The target is human Pleckstrin homology-like domain family B member 1 (PHLDB1).

Target sequence: SKVCRGYLVKMGGKIKSWKKRWFVFDRLKRTLSYYVDKHETKLKGVIYFQAIEEVYYDHLRSAAKKRFFRFTMVTESPNPALTFCVKTHDRLYYMVAPSAEAMRIWMDVIVTGAE

Starting nanobody, numbered sequentially rather than by an antibody scheme: EVQLVESGGGLVQPGGSLRLSCAASGFDFDEYWMSWVRQAPGKGLEWIGRIYTHGSTNYNPSLKSLVTISRDNSKNTLYLQMNSLRAEDTATYYCATDRKFIQNPKTGETTWYMDVWGQGTTVTVSS

The predicted pose of the binder on its target:
């Protein structure tokens, strides 16, 4: 798909709390943008594909190794099994999908966009 | 226990075809990016290709015309189809989970960390 839209929960940048944001992935524009809500009237941030340094997930490691899962679940994410990460040079984004299906879609579109 | 088990290797004549399987267990296979990697005798690891959770693929350009990767998420199985095999395709073939994509934003150089590996299946291409 050339465009993917949906809500993800992410850790805030300035205020460290989990926030629901409307994300818009656009393969042609080569951006991952996020807005306050689905009306797309108030832009909160833009992640350019070329600025993406890392895309990863840790739920397998967390499930298989209790120490890693404990760090991820207790300190960072309300649902570690549905959490994936995108790193740029100045920020690490923790993103929580609303379902396993949504997580698969977002992981695929983001990583193939950055590649 | 998280496990990947490759099968389908064996002896094949030059010009032949072979399909390898990778059976996954102990995790939710359909949520994982997967790769095939091979190692020829006395040589380093060579990445063959990757398949994403919905089935799109990315291949090593040098092997793209010879291979096709597919997955059947209902059977927790990853496949590698190889055609027009040559003696240089003799190798041990591994499947692995891709965990992390990394790219250098200055050079565009990319790498992937693979954390769960199978034991491998050996393919020998010989007359």
């Amino acid at each position: 798909s050339k465009v993917c839209r949906g809500y993800l929960v992410k850790m805030g940048g300035k205020i460290k709390s989990w926030k629901k944001r409307w994300f818009v992935f656009d393969r042609l524009k080569r951006t991952l943008s996020y807005y306050v809500d689905k009306h797309e009237t108030k832009l909160k941030g833009v992640i350019y594909f070329q600025a993406i340094e890392e895309v990863y997930y840790d739920h397998l490691r967390s499930a298989a190794k209790k120490r890693f899962f404990r760090f991820t679940m207790v300190t960072e994410s309300p649902n570690p099994a549905l959490t994936f990460c995108v790193k740029t040079h100045d920020r690490l984004y923790y993103m929580v999908a609303p379902s396993a299906e949504a997580m698969r879609i977002w992981m695929d579109v983001i990583v193939t966009g950055a590649e | 226990e998280v496990q990947l088990v490759e099968s389908g290797g064996g002896l094949v004549q030059p010009g032949g075809s072979l399909r390898l399987s990778c059976a996954a267990s102990g995790f939710d296979f359909d949520e994982y990016w997967m790769s095939w990697v091979r190692q020829a005798p006395g040589k380093g690891l060579e990445w063959i290709g990757r398949i994403y959770t919905h089935g799109s693929t990315n291949y090593n350009p040098s092997l793209k015309s010879l291979v096709t990767i597919s997955r059947d998420n209902s059977k927790n199985t990853l496949y590698l189809q190889m055609n027009s095999l040559r003696a240089e395709d003799t190798a041990t073939y591994y499947c692995a989970t891709d965990r992390k994509f990394i790219q250098n934003p200055k050079t565009g150089e990319t790498t992937w960390y693979m954390d769960v590996w199978g034991q491998g299946t050996t393919v020998t291409v010989s007359s």

All structures and changes in binding described here are computed, not measured.

The first round's replacement, Tyr52 to Gly in the binder's CDR2, is worth a look because it is predicted to impair binding severely. Tyr52 lies against the target's helical Val111 and Thr112 and hydrogen bonds to its Glu115. The glycine variant cannot be placed reliably, so its contacts are unknown, but losing both ring and hydroxyl is a likely cause. The starting design remains the incumbent, the best so far.

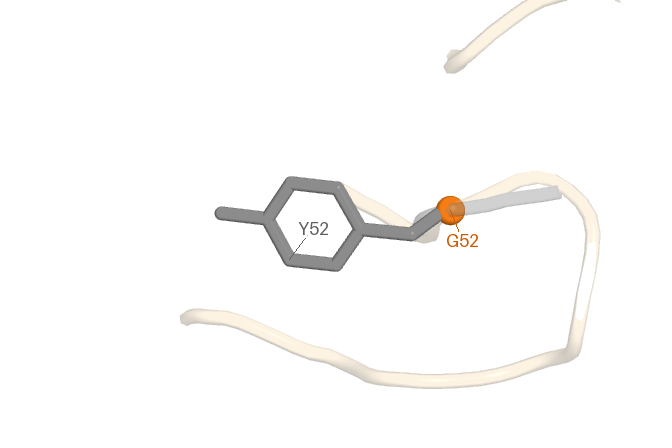
Tyr52 to Gly, with the old binder overlaid on the new pose: old is gray, new is orange, and target residues, blue in close-ups, are too distant to draw here. Here and below, any dashes link polar atoms that lie close in one sampled model; some don't hold up in repeat predictions, and the text doesn't count them.

After Gln103 to Arg in CDR3, the binder shows a predicted gain in affinity over the incumbent. Gln103 hydrogen bonds to the backbone of target Ile52 and Ala114 and pairs main chains with target Glu53. Arginine keeps these bonds and also reaches the backbone of target Phe49, probably thanks to its length and extra donors. Binder Trp112 gains a hydrogen bond to target Glu115 as well. Arg103 is carried forward.

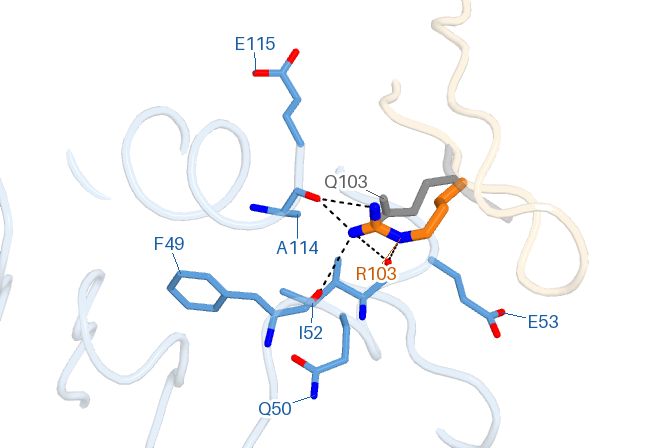
Gln103 to Arg, with target Phe49, Gln50, Ile52, Glu53, Ala114 and Glu115.

If Arg99 to Leu is introduced into CDR3, binding is expected to weaken. Arg99 rests against target Tyr57, and their backbones share a hydrogen bond. Leucine only grazes that region, and binder Trp33 and Asp98 lose their backbone bonds to Tyr57 too. The shorter, branched side chain seems to seat this target loop less well, despite a new salt bridge from binder Glu31 to target Arg61. Arg99 stays.

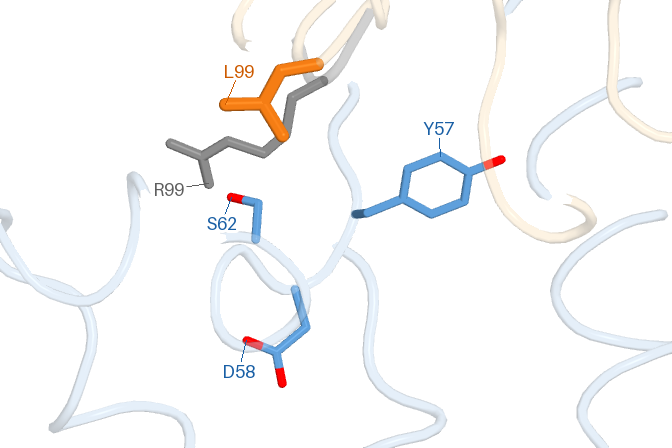
Arg99 to Leu, with target Tyr57, Asp58 and Ser62.

His54 to Thr in CDR2 merits attention because it leaves modelled binding about where it was. His54 hydrogen bonds to Glu101 and Asp108 on the target helix and leans on its Arg104 and Ile105. The smaller threonine keeps only the side-chain and backbone bonds to Asp108, which suggests that the histidine's other contacts add little. The incumbent is unchanged.

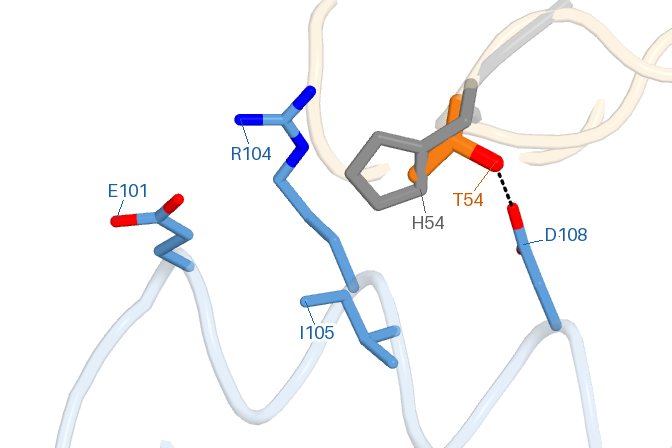
His54 to Thr, with target Glu101, Arg104, Ile105 and Asp108.

After Glu31 to Lys in CDR1, computed affinity is on a par with the incumbent's. Glu31 touches target Arg104 and makes a backbone hydrogen bond to target His59. Lysine gives up that bond and lies against target Ala100 and Arg104. Nearby, binder Thr53 and His54 gain hydrogen bonds to Arg104, while binder Asp30 loses its salt bridge to it. These shifts may cancel out, and the replacement is not kept.

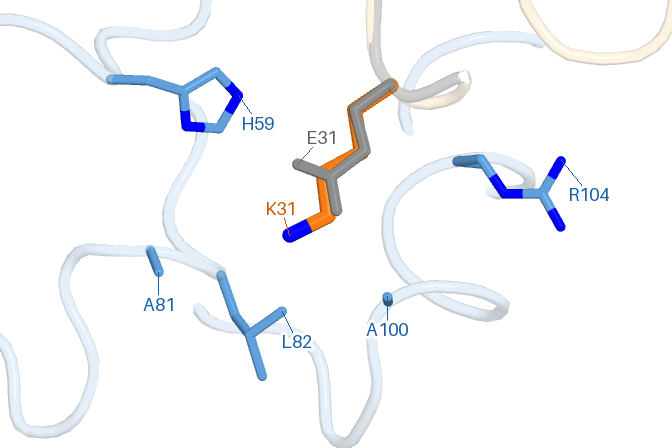
Glu31 to Lys, with target His59, Ala81, Leu82, Ala100 and Arg104.

If Glu31 to Leu is introduced instead, binding is predicted to improve. Like lysine, leucine contacts target Ala100 and Arg104, and binder Thr53 again bonds to the backbone of Arg104. This time binder Asp30 does not lose its salt bridge. Leucine plausibly covers the alanine and the arginine's hydrocarbon stem without bringing another positive charge close. Leu31 joins Arg103 in the incumbent.

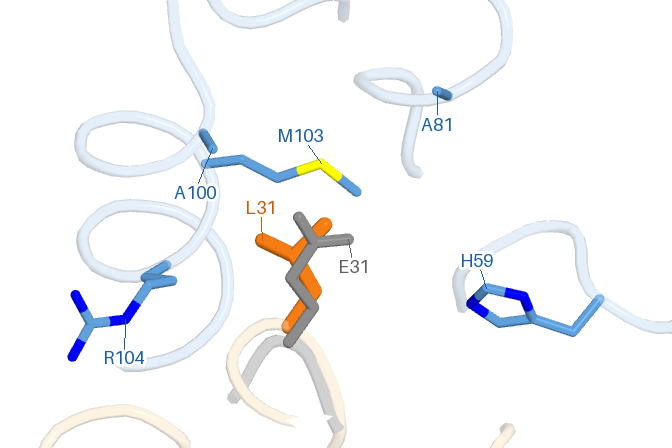
Glu31 to Leu, with target His59, Ala81, Ala100, Met103 and Arg104.

His54 to Lys is worth a look because it hardly moves predicted binding. In the current incumbent, His54 bonds only to target Asp108, through side chain and backbone. Lysine keeps the backbone bond and forms a salt bridge with target Glu101, but also sits near the positive charge of target Arg104. Attraction and repulsion may offset each other, and His54 stays.

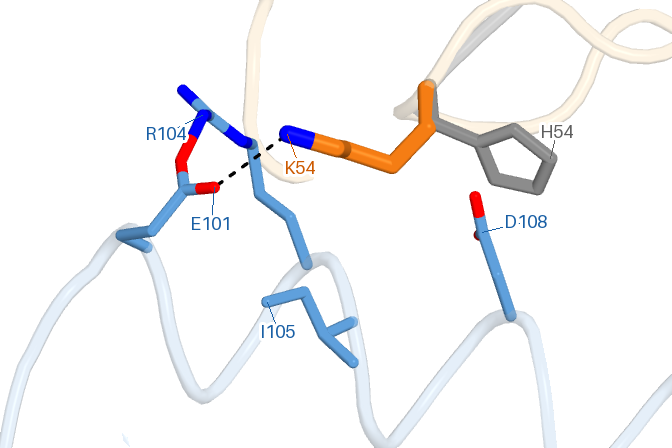
His54 to Lys, with target Glu101, Arg104, Ile105 and Asp108.

After His54 to Val, the binder is expected to roughly match the incumbent in affinity. Valine cannot make the histidine's side-chain bond to target Asp108, but it retains the backbone bond and settles against target Arg104. A polar side chain therefore appears unnecessary here. The round leaves the incumbent in place.

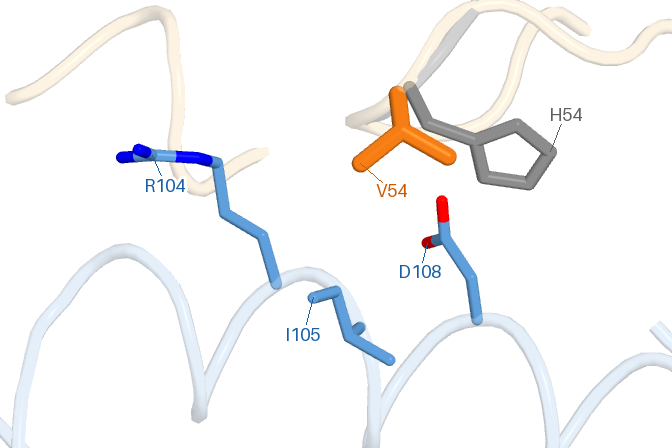
His54 to Val, with target Arg104, Ile105 and Asp108.

If His54 to Arg is introduced, modelled binding improves slightly. Arginine preserves the backbone bond to target Asp108 and trades the side-chain bond for contact with target Arg104 and Ile105. Its long side chain may cover the helix a little better, while the lysine result suggests that positive charge alone is not enough. Arg54 is carried forward with Leu31 and Arg103.

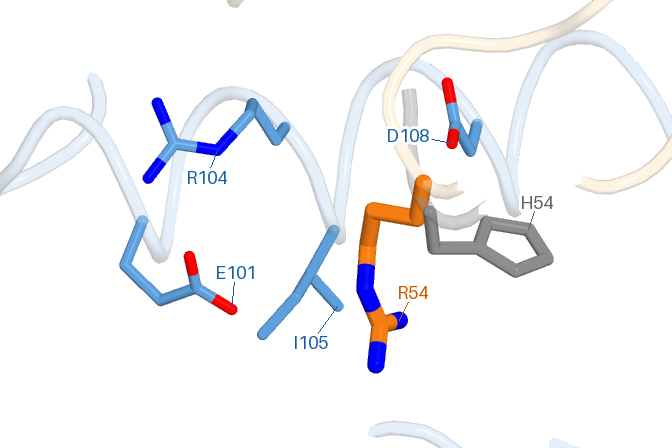
His54 to Arg, with target Glu101, Arg104, Ile105 and Asp108.

Lys100 to Trp in CDR3 merits attention because it sharply impairs predicted binding. Lys100 forms a salt bridge with Glu54 on a target strand and lies along the neighbouring Tyr56. Tryptophan touches both, hydrogen bonds to Glu54 and reaches target Leu60, Ala63 and Ala64, while binder Asp98 loses its backbone bond to target Tyr57. The wider contact apparently cannot make up for the lost charge pair and the disturbance nearby. Lys100 stays.

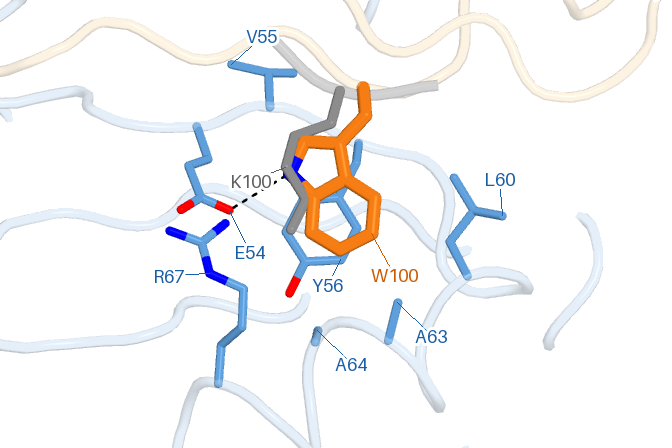
Lys100 to Trp, with target residues including Glu54, Tyr56, Leu60, Ala63 and Ala64.

After Thr97 to Lys and Trp112 to Met, made together in CDR3, the binder shows a large loss in computed affinity. Position 97 has no persistent target contact before or after. Trp112 covers target Val111 and Glu115 and hydrogen bonds to the latter, whereas methionine makes no lasting contact. Losing the indole is a plausible cause, but this round cannot separate the two replacements. Neither is kept.

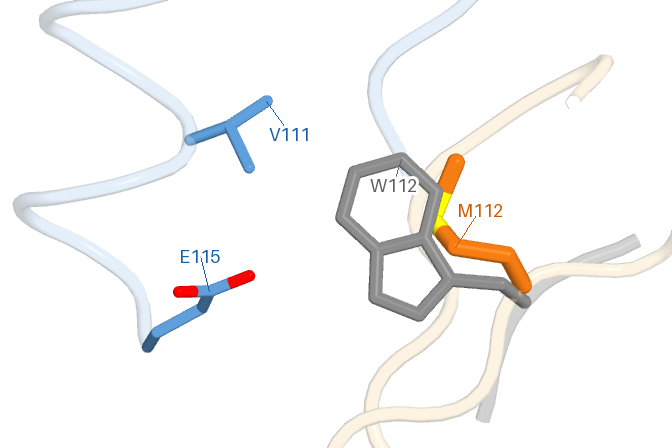
Trp112 to Met, with target Val111 and Glu115.

If Leu31 to Tyr in CDR1 and Thr97 to His in CDR3 are introduced together, binding is predicted to weaken greatly. Leu31 sits against target Ala100, Met103 and Arg104. Tyrosine exchanges Arg104 for target Leu82 and adds a backbone bond to target Tyr57, while His97 only brushes target Leu60. Binder Asp98 and Arg99 lose contacts with Tyr57, and Arg99 loses its salt bridge to target Asp58. Either larger side chain could be shifting the fit, and both are discarded.

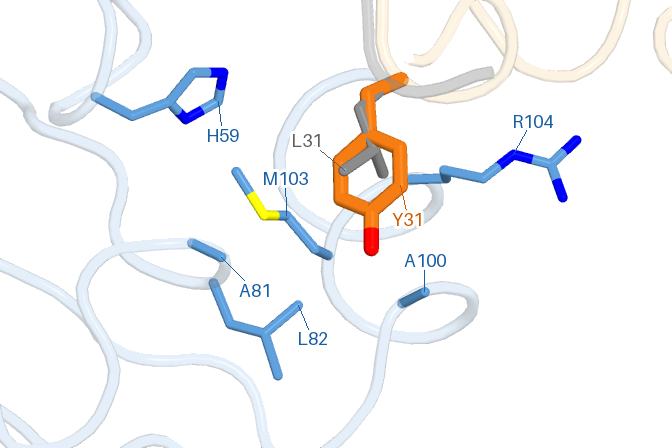
Leu31 to Tyr, with target His59, Ala81, Leu82, Ala100, Met103 and Arg104.

Ile102 to Val in CDR3 is worth a look because expected binding stays about the same. Isoleucine only skims target Glu53 and Glu54, and the smaller valine rests on Glu54, consistent with a peripheral role. Binder Arg99 loses its salt bridge and Arg103 its bond to target Phe49, perhaps balanced by new contacts from binder Tyr32 to target Asp58 and Arg61. The incumbent keeps Ile102.

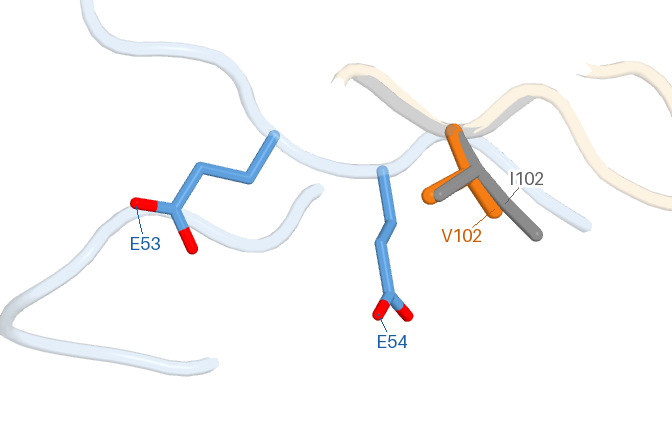
Ile102 to Val, with target Glu53 and Glu54.

After Arg54 to Leu in CDR2, predicted affinity is about level with the incumbent's. Leucine reproduces the arginine's contact with target Arg104 and Ile105 and its backbone bond to target Asp108, again suggesting that charge matters little at this position. Arg54 stays.

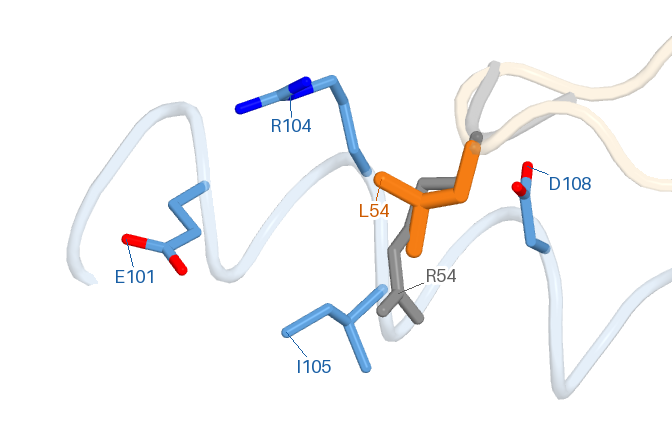
Arg54 to Leu, with target Glu101, Arg104, Ile105 and Asp108.

The best design overall carries Glu31 to Leu, His54 to Arg and Gln103 to Arg. It is predicted to bind far better than the starting nanobody, and its interface is modelled with confidence.

Final sequence: EVQLVESGGGLVQPGGSLRLSCAASGFDFDLYWMSWVRQAPGKGLEWIGRIYTRGSTNYNPSLKSLVTISRDNSKNTLYLQMNSLRAEDTATYYCATDRKFIRNPKTGETTWYMDVWGQGTTVTVSS

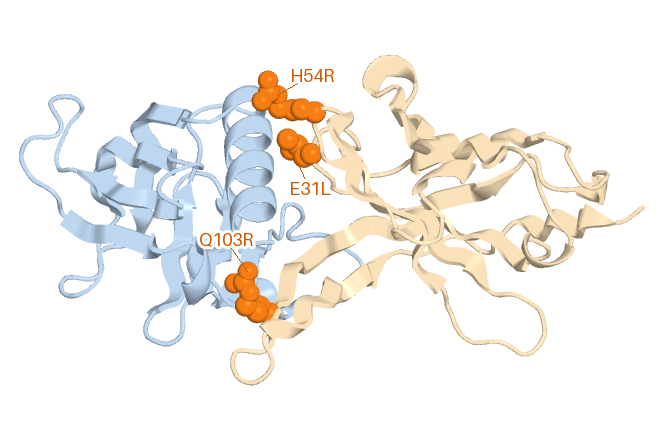
The whole final complex, with the target pale blue, the binder pale orange and the changed side chains Leu31, Arg54 and Arg103 as orange spheres.

Against this target, the predictions favor aromatic side chains around its Val111 and Glu115. Binder Tyr52 and Trp112 each combine ring packing with a hydrogen bond there, supported by Trp33, Phe101 and a salt bridge from Arg50, three positions that are not varied. Toward the other end of that helix, they favor a medium-sized nonpolar residue such as leucine at binder position 31. Binder position 54 tolerates varied side chains, all of which keep the backbone bond to target Asp108, with arginine only slightly ahead of histidine.

Along the target strand and its flanking loops, the predictions favor long, positive side chains in CDR3: Arg99 against target Tyr57 and Asp58, Lys100 paired with target Glu54, and Arg103 donating hydrogen bonds to the target backbone. They argue against glycine at binder position 52, leucine at 99 and tryptophan at 100. They also disfavor Lys97 with Met112 and Tyr31 with His97, although the responsible member of each pair is unresolved.